# Mutating a minibinder against UPF0125 protein NCTC10465_00293

The target is UPF0125 protein NCTC10465_00293 from Moraxellaceae.

Target sequence: MITVDIAFAPDSQTQLRLTLQLADNSRVIDAVNATGWQQQYPQIFSYSVGVFSHKLDWQSAINTGDRIEIYRPLTIDPQNKRKLLSKKSNR

Starting binder: EIEYEDFDYKELVDKGLDDYDDVKKELEKYKELKITKKGKEYIIVLNPFKDKNGNDEILVRISPADDEDNPILMYEFKNLGQLEDILKEMEELQ

Predicted complex (target, then binder):
């Protein structure tokens, strides 16, 4: 049994975080599946994953004490889009 | 309104560091950056990597300085020009 933390910020106002108990020999994909976050964010499996300062892939093994982080692509979110449109129209 | 202790990202962008090895070398000097916004300190960690196709990729992790284990923003982006967009998102934090 391993214990890992997992974090995902799907937008600037949402921070998802869990501590998971997983079977030995679990991988990153097993951790994300245990969260259930893929139901609201099915695109999550297309994102990069890592542990603090080190990139992993979805099949990488994980160990107790790992802090798994899911990195979304930097895109224009609705808040930035509205701000950019305001600048275009007035600045 | 954002204050940087040891890093001037605008100077880095102004240098025109287009070569990935040069960008990586500069980011490794500033792997952990501290900024202050509205009296709060945040830690920004920038980690350059190559994707599976050999293209540049930068992973960004932003956390409160007093709660570094709990990041509030985590992105990947392709070049330093996008760093300004990250700082704009920091301006939106309450």
């Amino acid at each position: 049994m391993i214990t890992v933390d997992i974090a995902f910020a799907p937008d600037s106002q949402t921070q998802l975080r869990l501590t998971l108990q997983l079977a030995d020999n679990s991988r990153v994909i097993d951790a994300v599946n245990a969260t259930g976050w893929q139901q609201q964010y099915p695109q999550i499996f297309s994102y990069s994953v890592g542990v603090f300062s080190h990139k992993l892939d979805w099949q990488s093994a994980i160990n107790t004490g790992d802090r798994i982080e899911i990195y979304r692509p930097l895109t224009i979110d609705p808040q930035n889009k509205r701000k950019l449109l305001s600048k275009k129209s007035n600045r | 309104e954002i204050e940087y202790e040891d890093f001037d990202y605008k100077e880095l962008v102004d240098k025109g560091l287009d070569d990935y090895d040069d960008v990586k070398k500069e980011l490794e000097k500033y792997k952990e950056l501290k900024i202050t916004k509205k009296g709060k300190e945040y830690i920004i960690v920038l980690n350059p990597f190559k994707d599976k196709n050999g293209n540049d990729e930068i992973l960004v992790r932003i956390s409160p300085a007093d709660d570094e284990d709990n990041p509030i923003l985590m992105y990947e982006f392709k070049n330093l020009g996008q760093l300004e967009d990250i700082l704009k998102e920091m301006e939106e934090l309450q």

Every structure and outcome here is a computer prediction, not an experimental measurement.

## L59V

Problem: Binder L59, in strand 3, rests against target K55 and Y71. What does valine do here?

Solution: Predicted binding is reduced, so the starting design remains the baseline. The model cannot place this variant reliably, but valine may be too short to reach those partners.

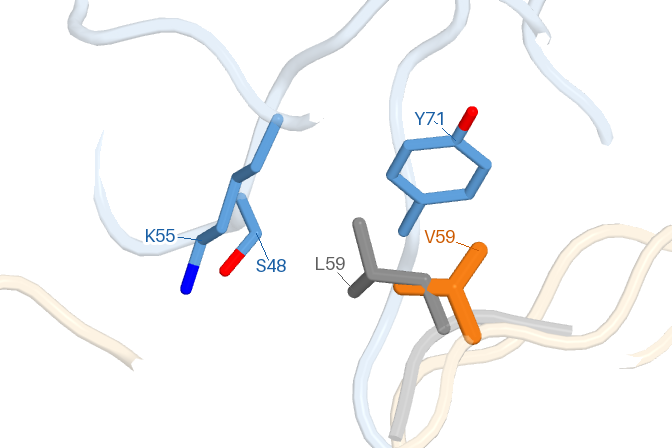
L59V near target S48, K55 and Y71, with the old side chain gray, the new one orange and target residues blue. These views use one predicted model apiece and draw its polar contacts as dashes; some don't hold up in repeat predictions, and the text doesn't count them.

## F77I

Problem: Binder F77, in strand 4, touches target L74. What if isoleucine replaces the ring?

Solution: The predicted gain is large, and F77I enters the baseline. I77 still meets L74, while binder N47 and R61 gain contacts with target S53. A smaller, branched side chain may seat the strand better.

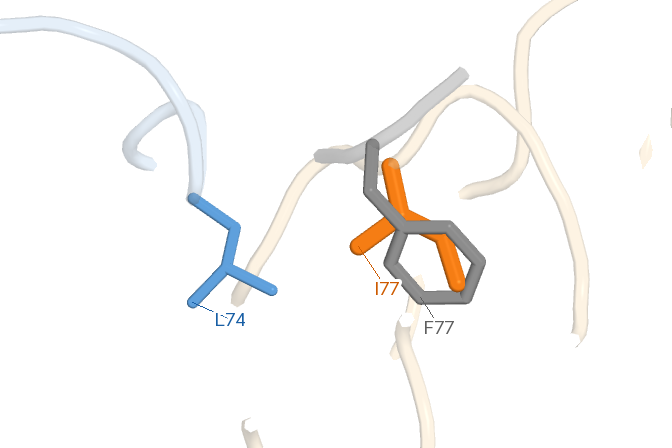
F77I beside target L74.

## L73K and E76D

Problem: In strand 4, binder L73 grazes target A9, D11 and S12, while E76 hydrogen-bonds to target S48 and pairs backbones with R72. How do L73K and E76D fare?

Solution: Predicted binding is essentially unchanged, and the baseline stays. K73 bonds to the S12 backbone, and D76 keeps both bonds while touching target Y71. A lost bond between binder I72 and target Q15 may offset these additions.

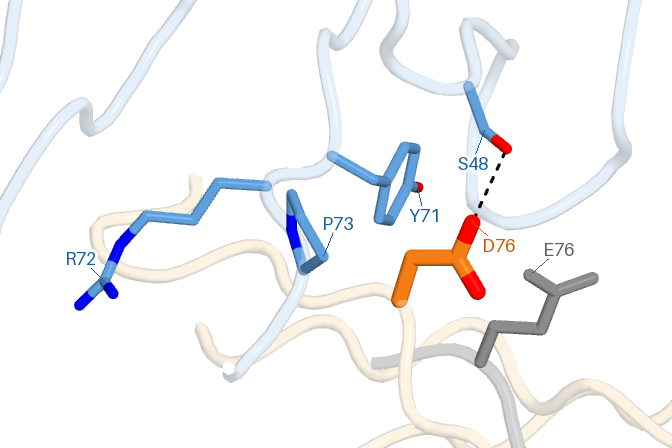
E76D with target S48, Y71, R72 and P73.

## M74R and E76Q

Problem: Binder M74, in strand 4, nestles among target A7, F8, E69 and Y71. Like binder E76, which bonds to target S48, it pairs backbones with target R72. What follows from M74R with E76Q?

Solution: The design is far less likely to bind, by the model, and is dropped. The binder shifts, and R74 forms a salt bridge with E69 but loses F8; Q76 bonds to the S48 backbone. Placing a charge in a largely nonpolar pocket is a plausible cause, though neither mutation is tested alone.

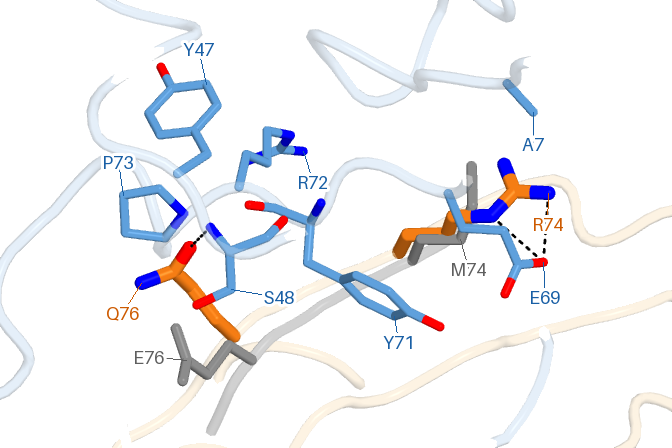
M74R and E76Q among target A7, S48, E69, Y71 and R72.

## E76D and D85H

Problem: Binder E76 bonds to target S48 and R72, and binder D85, in helix 3, leans on target L74. What do E76D and D85H do together?

Solution: The predicted effect is neutral, so neither is kept. D76 retains its bonds and adds target Y71, H85 additionally reaches target I76, and binder R61 loses target S53. Extra contacts need not bring a net benefit.

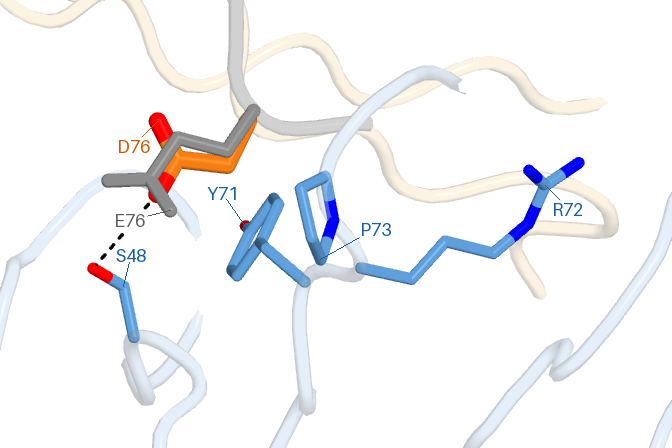
E76D near target S48, Y71 and R72, with the old binder overlaid on the new pose.

## I72L

Problem: Binder I72, in strand 4, makes a backbone hydrogen bond with target Q15. Does its isomer leucine make a difference?

Solution: The predicted effect is negative, and isoleucine stays. The Q15 bond survives, but binder R61 loses touch with target F52 and S53. The local contacts do not explain why.

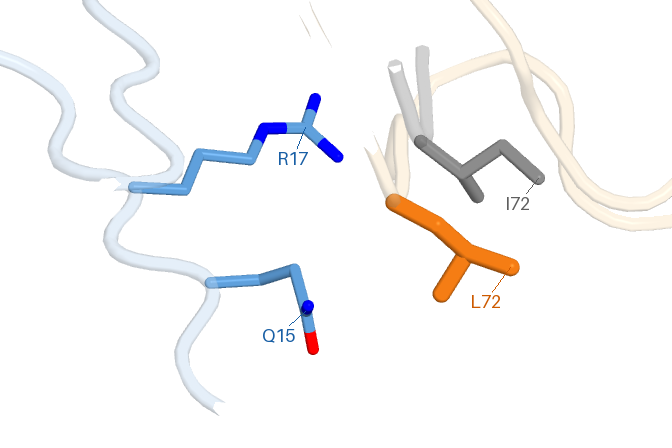
I72L beside target Q15 and R17.

## R61W

Problem: Binder R61, in strand 3, lies against target F52 and S53 and forms a salt bridge with target E69. How does tryptophan compare?

Solution: It is predicted to destabilize the complex and is set aside. W61 touches target F52, S53 and R67 but cannot pair charges with E69, which probably accounts for the loss.

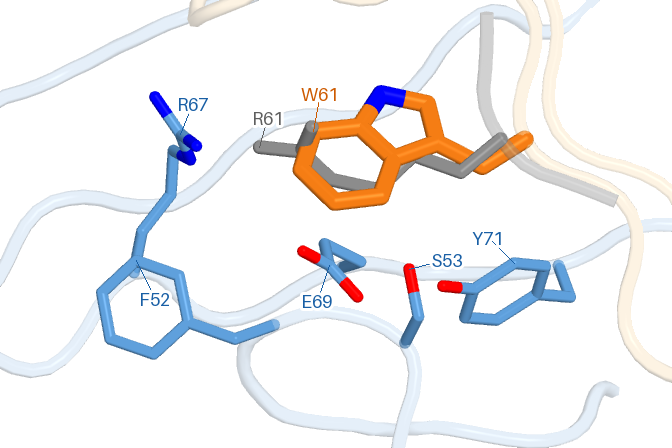
R61W among target F52, S53, R67 and E69.

## F49H and D69K

Problem: Binder F49, in strand 2, touches target K55, and binder D69, in a loop, touches target R67. What happens with F49H and D69K?

Solution: Predicted binding is improved, and both join the baseline. H49 touches target H54 and K55 and hydrogen-bonds to the S53 backbone, while K69 adds a backbone bond with R67. Binder K50 and E57 also gain polar links to K55. This wider network may explain the gain, but credit cannot be divided between the mutations.

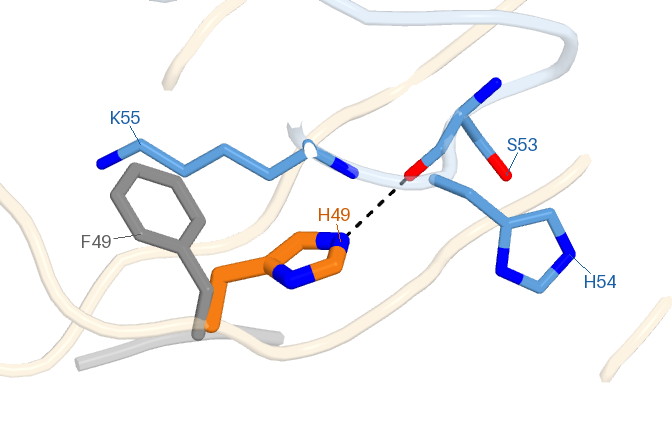
F49H near target S53, H54 and K55, with the old binder overlaid on the new pose.

## I72L on the current baseline

Problem: Binder I72 still has its backbone bond with target Q15. What does leucine do now that the binder carries H49 and K69?

Solution: There is no clear predicted gain or loss, and the baseline stands. L72 again keeps the bond. The earlier penalty apparently depends on the surrounding sequence.

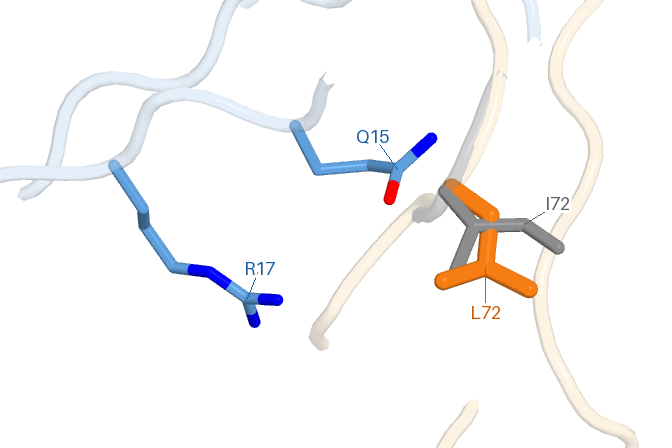
I72L with target Q15 and R17.

## I72L and Y75I

Problem: Along strand 4, binder I72 bonds to target Q15, and binder Y75 lies over target R72 and L74. What if I72L comes with Y75I?

Solution: Predicted binding holds about level, so neither is adopted. L72 now also rests against Q15, and I75 keeps both partners, though binder E76 loses some contacts. The tyrosine ring seems dispensable.

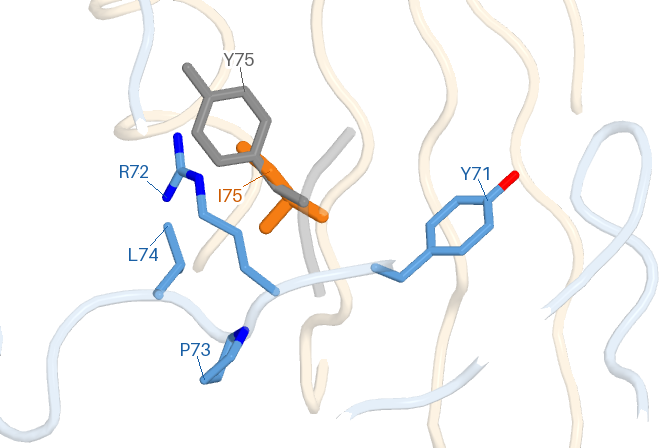
Y75I beside target Y71, R72, P73 and L74.

## V45L

Problem: Binder V45, in strand 2, meets target F52. What does the longer leucine do?

Solution: The design is about as likely to bind, by the model, and valine remains. L45 meets the same ring, so either nonpolar side chain seems sufficient.

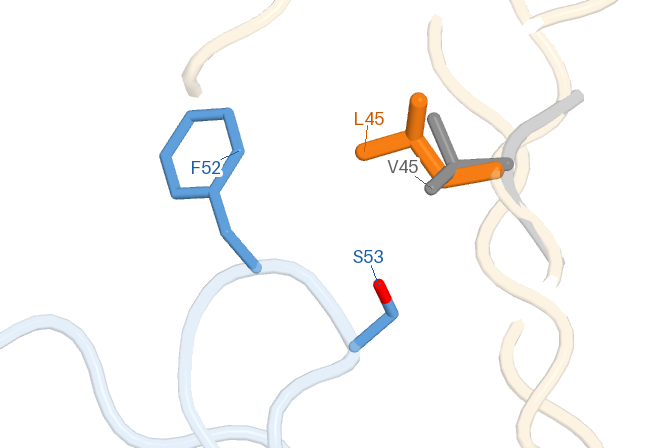
V45L near target F52 and S53.

## L59Y and E76K

Problem: Binder L59 touches target S53, K55 and Y71. Binder E76 bonds to target S48 and R72 and lies against Y71 and P73. How do L59Y and E76K fare?

Solution: Together they leave predicted binding about unchanged, and the baseline holds. Y59 spreads onto target S48, V49 and H54, while K76 still bonds to S48 and R72 but leaves Y71 and P73. Both may be tolerated, or their effects may cancel.

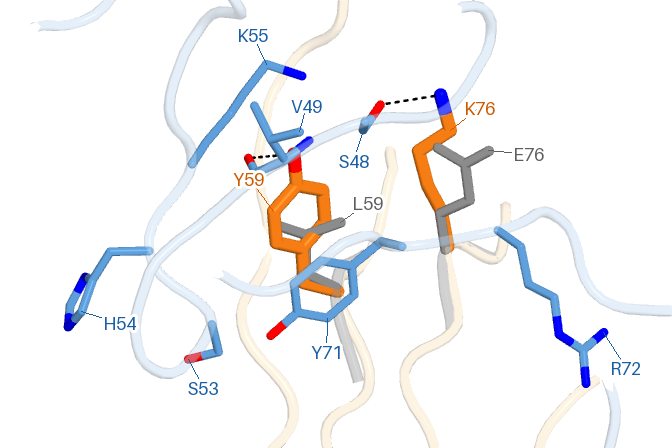
L59Y and E76K among target S48, V49, K55, Y71 and R72.

## N70W and I86L

Problem: Binder loop residue N70 touches target R17 and hydrogen-bonds to R67; binder I86, in helix 3, touches target L74. What comes of N70W with I86L?

Solution: The result is a predicted loss, and both are dropped. W70 covers target D5, A7 and R17 but gives up the R67 bond, while L86 keeps L74. The missing bond may matter, although I86L could contribute.

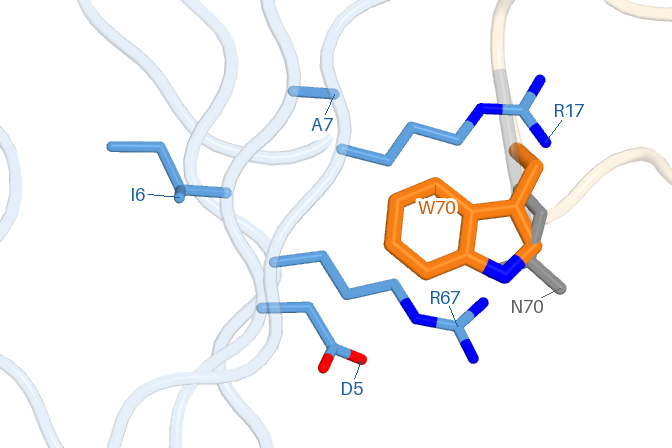
N70W near target D5, A7, R17 and R67.

## P71W and Y75D

Problem: Binder loop residue P71 touches target E69, and binder Y75 covers target R72 and L74. What do P71W and Y75D do?

Solution: The predicted effect is strongly negative, so the baseline stays. No reliable arrangement emerges from which to read contacts. Tryptophan may crowd the loop, or aspartate may suit nonpolar L74 poorly.

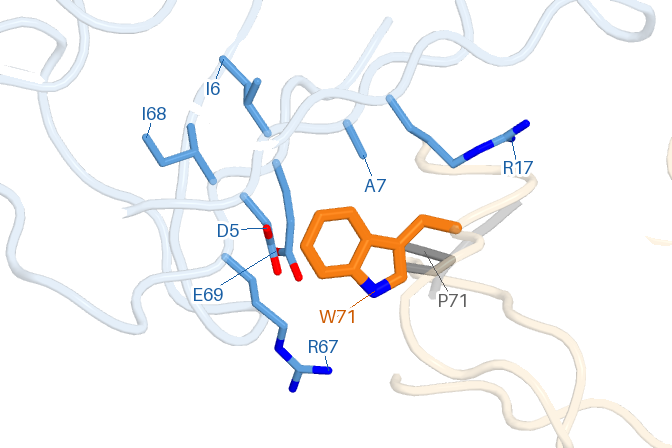
P71W near target A7, R17, R67 and E69.

## H49T and N70W

Problem: Binder H49 bonds to the target S53 backbone and touches H54 and K55, while binder N70 engages target R17 and R67. How does H49T with N70W compare?

Solution: Predicted binding is reduced, and neither is kept. T49 retains only K55, and W70 again trades the R67 bond for target D5 and A7. Both tryptophan designs at position 70 lose ground, which casts suspicion on N70W without isolating it.

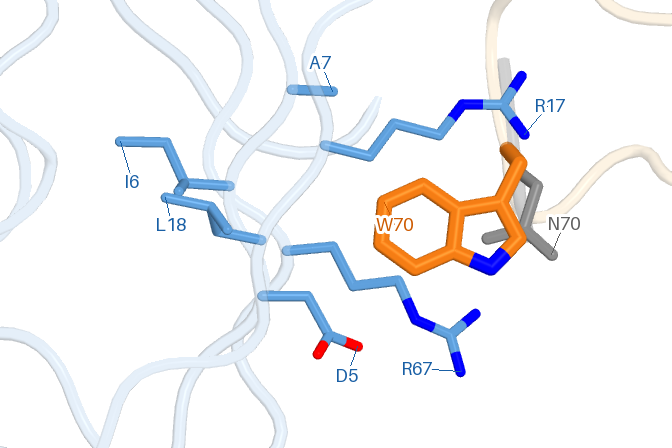
N70W with target D5, A7, R17 and R67.

## D56P and Y75I

Problem: Binder D56, in strand 3, has no consistent target partner, while binder Y75 contacts target R72 and L74. What follows from D56P with Y75I?

Solution: The pair is predicted to stabilize the complex and enters the baseline. P56 also lacks a regular partner, and I75 keeps the tyrosine's, so these contacts do not explain the gain. Since Y75I is neutral alongside I72L, proline may help by stiffening the binder, but it is never tested alone.

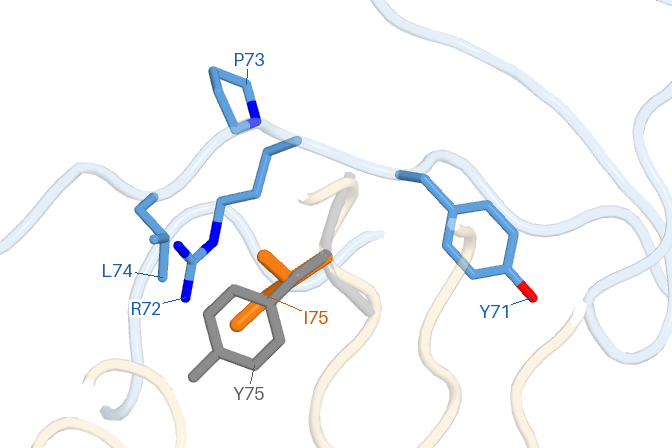
Y75I with target Y71, R72, P73 and L74.

## What this target wants from a binder

The best design carries F49H, D56P, D69K, Y75I and F77I. By the model, it is far more likely to bind than the start, and its interface is confidently predicted.

Final binder: EIEYEDFDYKELVDKGLDDYDDVKKELEKYKELKITKKGKEYIIVLNPHKDKNGNPEILVRISPADDEKNPILMIEIKNLGQLEDILKEMEELQ

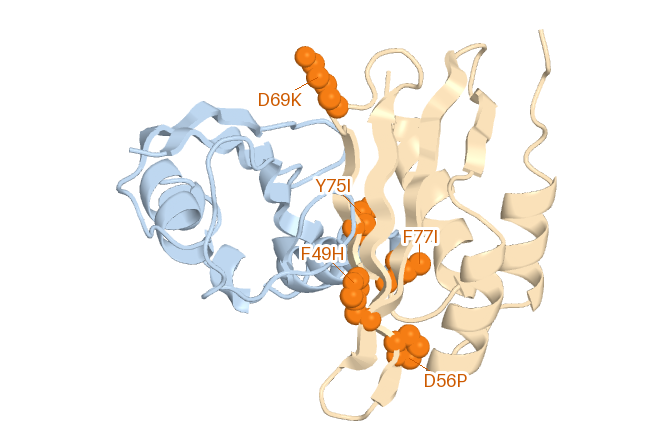
The whole final complex, with the target pale blue, the binder pale orange and side chains that differ from the start as orange spheres.

The predictions favor a binder whose strand 4 pairs backbones with target R72 through positions 74 and 76, with nonpolar M74 tucked among target A7, F8, E69 and Y71. They favor hydrophobic side chains at binder positions 75 and 77 against target L74, and isoleucine at 77 is the clearest single gain. Position 76 appears to tolerate either charge.

Around that strand, the model prefers a binder side chain at least as long as leucine at 59, and arginine at 61 to pair with target E69. It also favors binder H49 and K69, tested together, and N70, which supply hydrogen bonds to the target's S53–K55 loop and R67.

The binder changes to avoid, by these predictions, are valine at 59, tryptophan at 61 and phenylalanine at 77. Paired mutations add less certain warnings against arginine at 74, aspartate at 75, threonine at 49 and tryptophan at 70 or 71.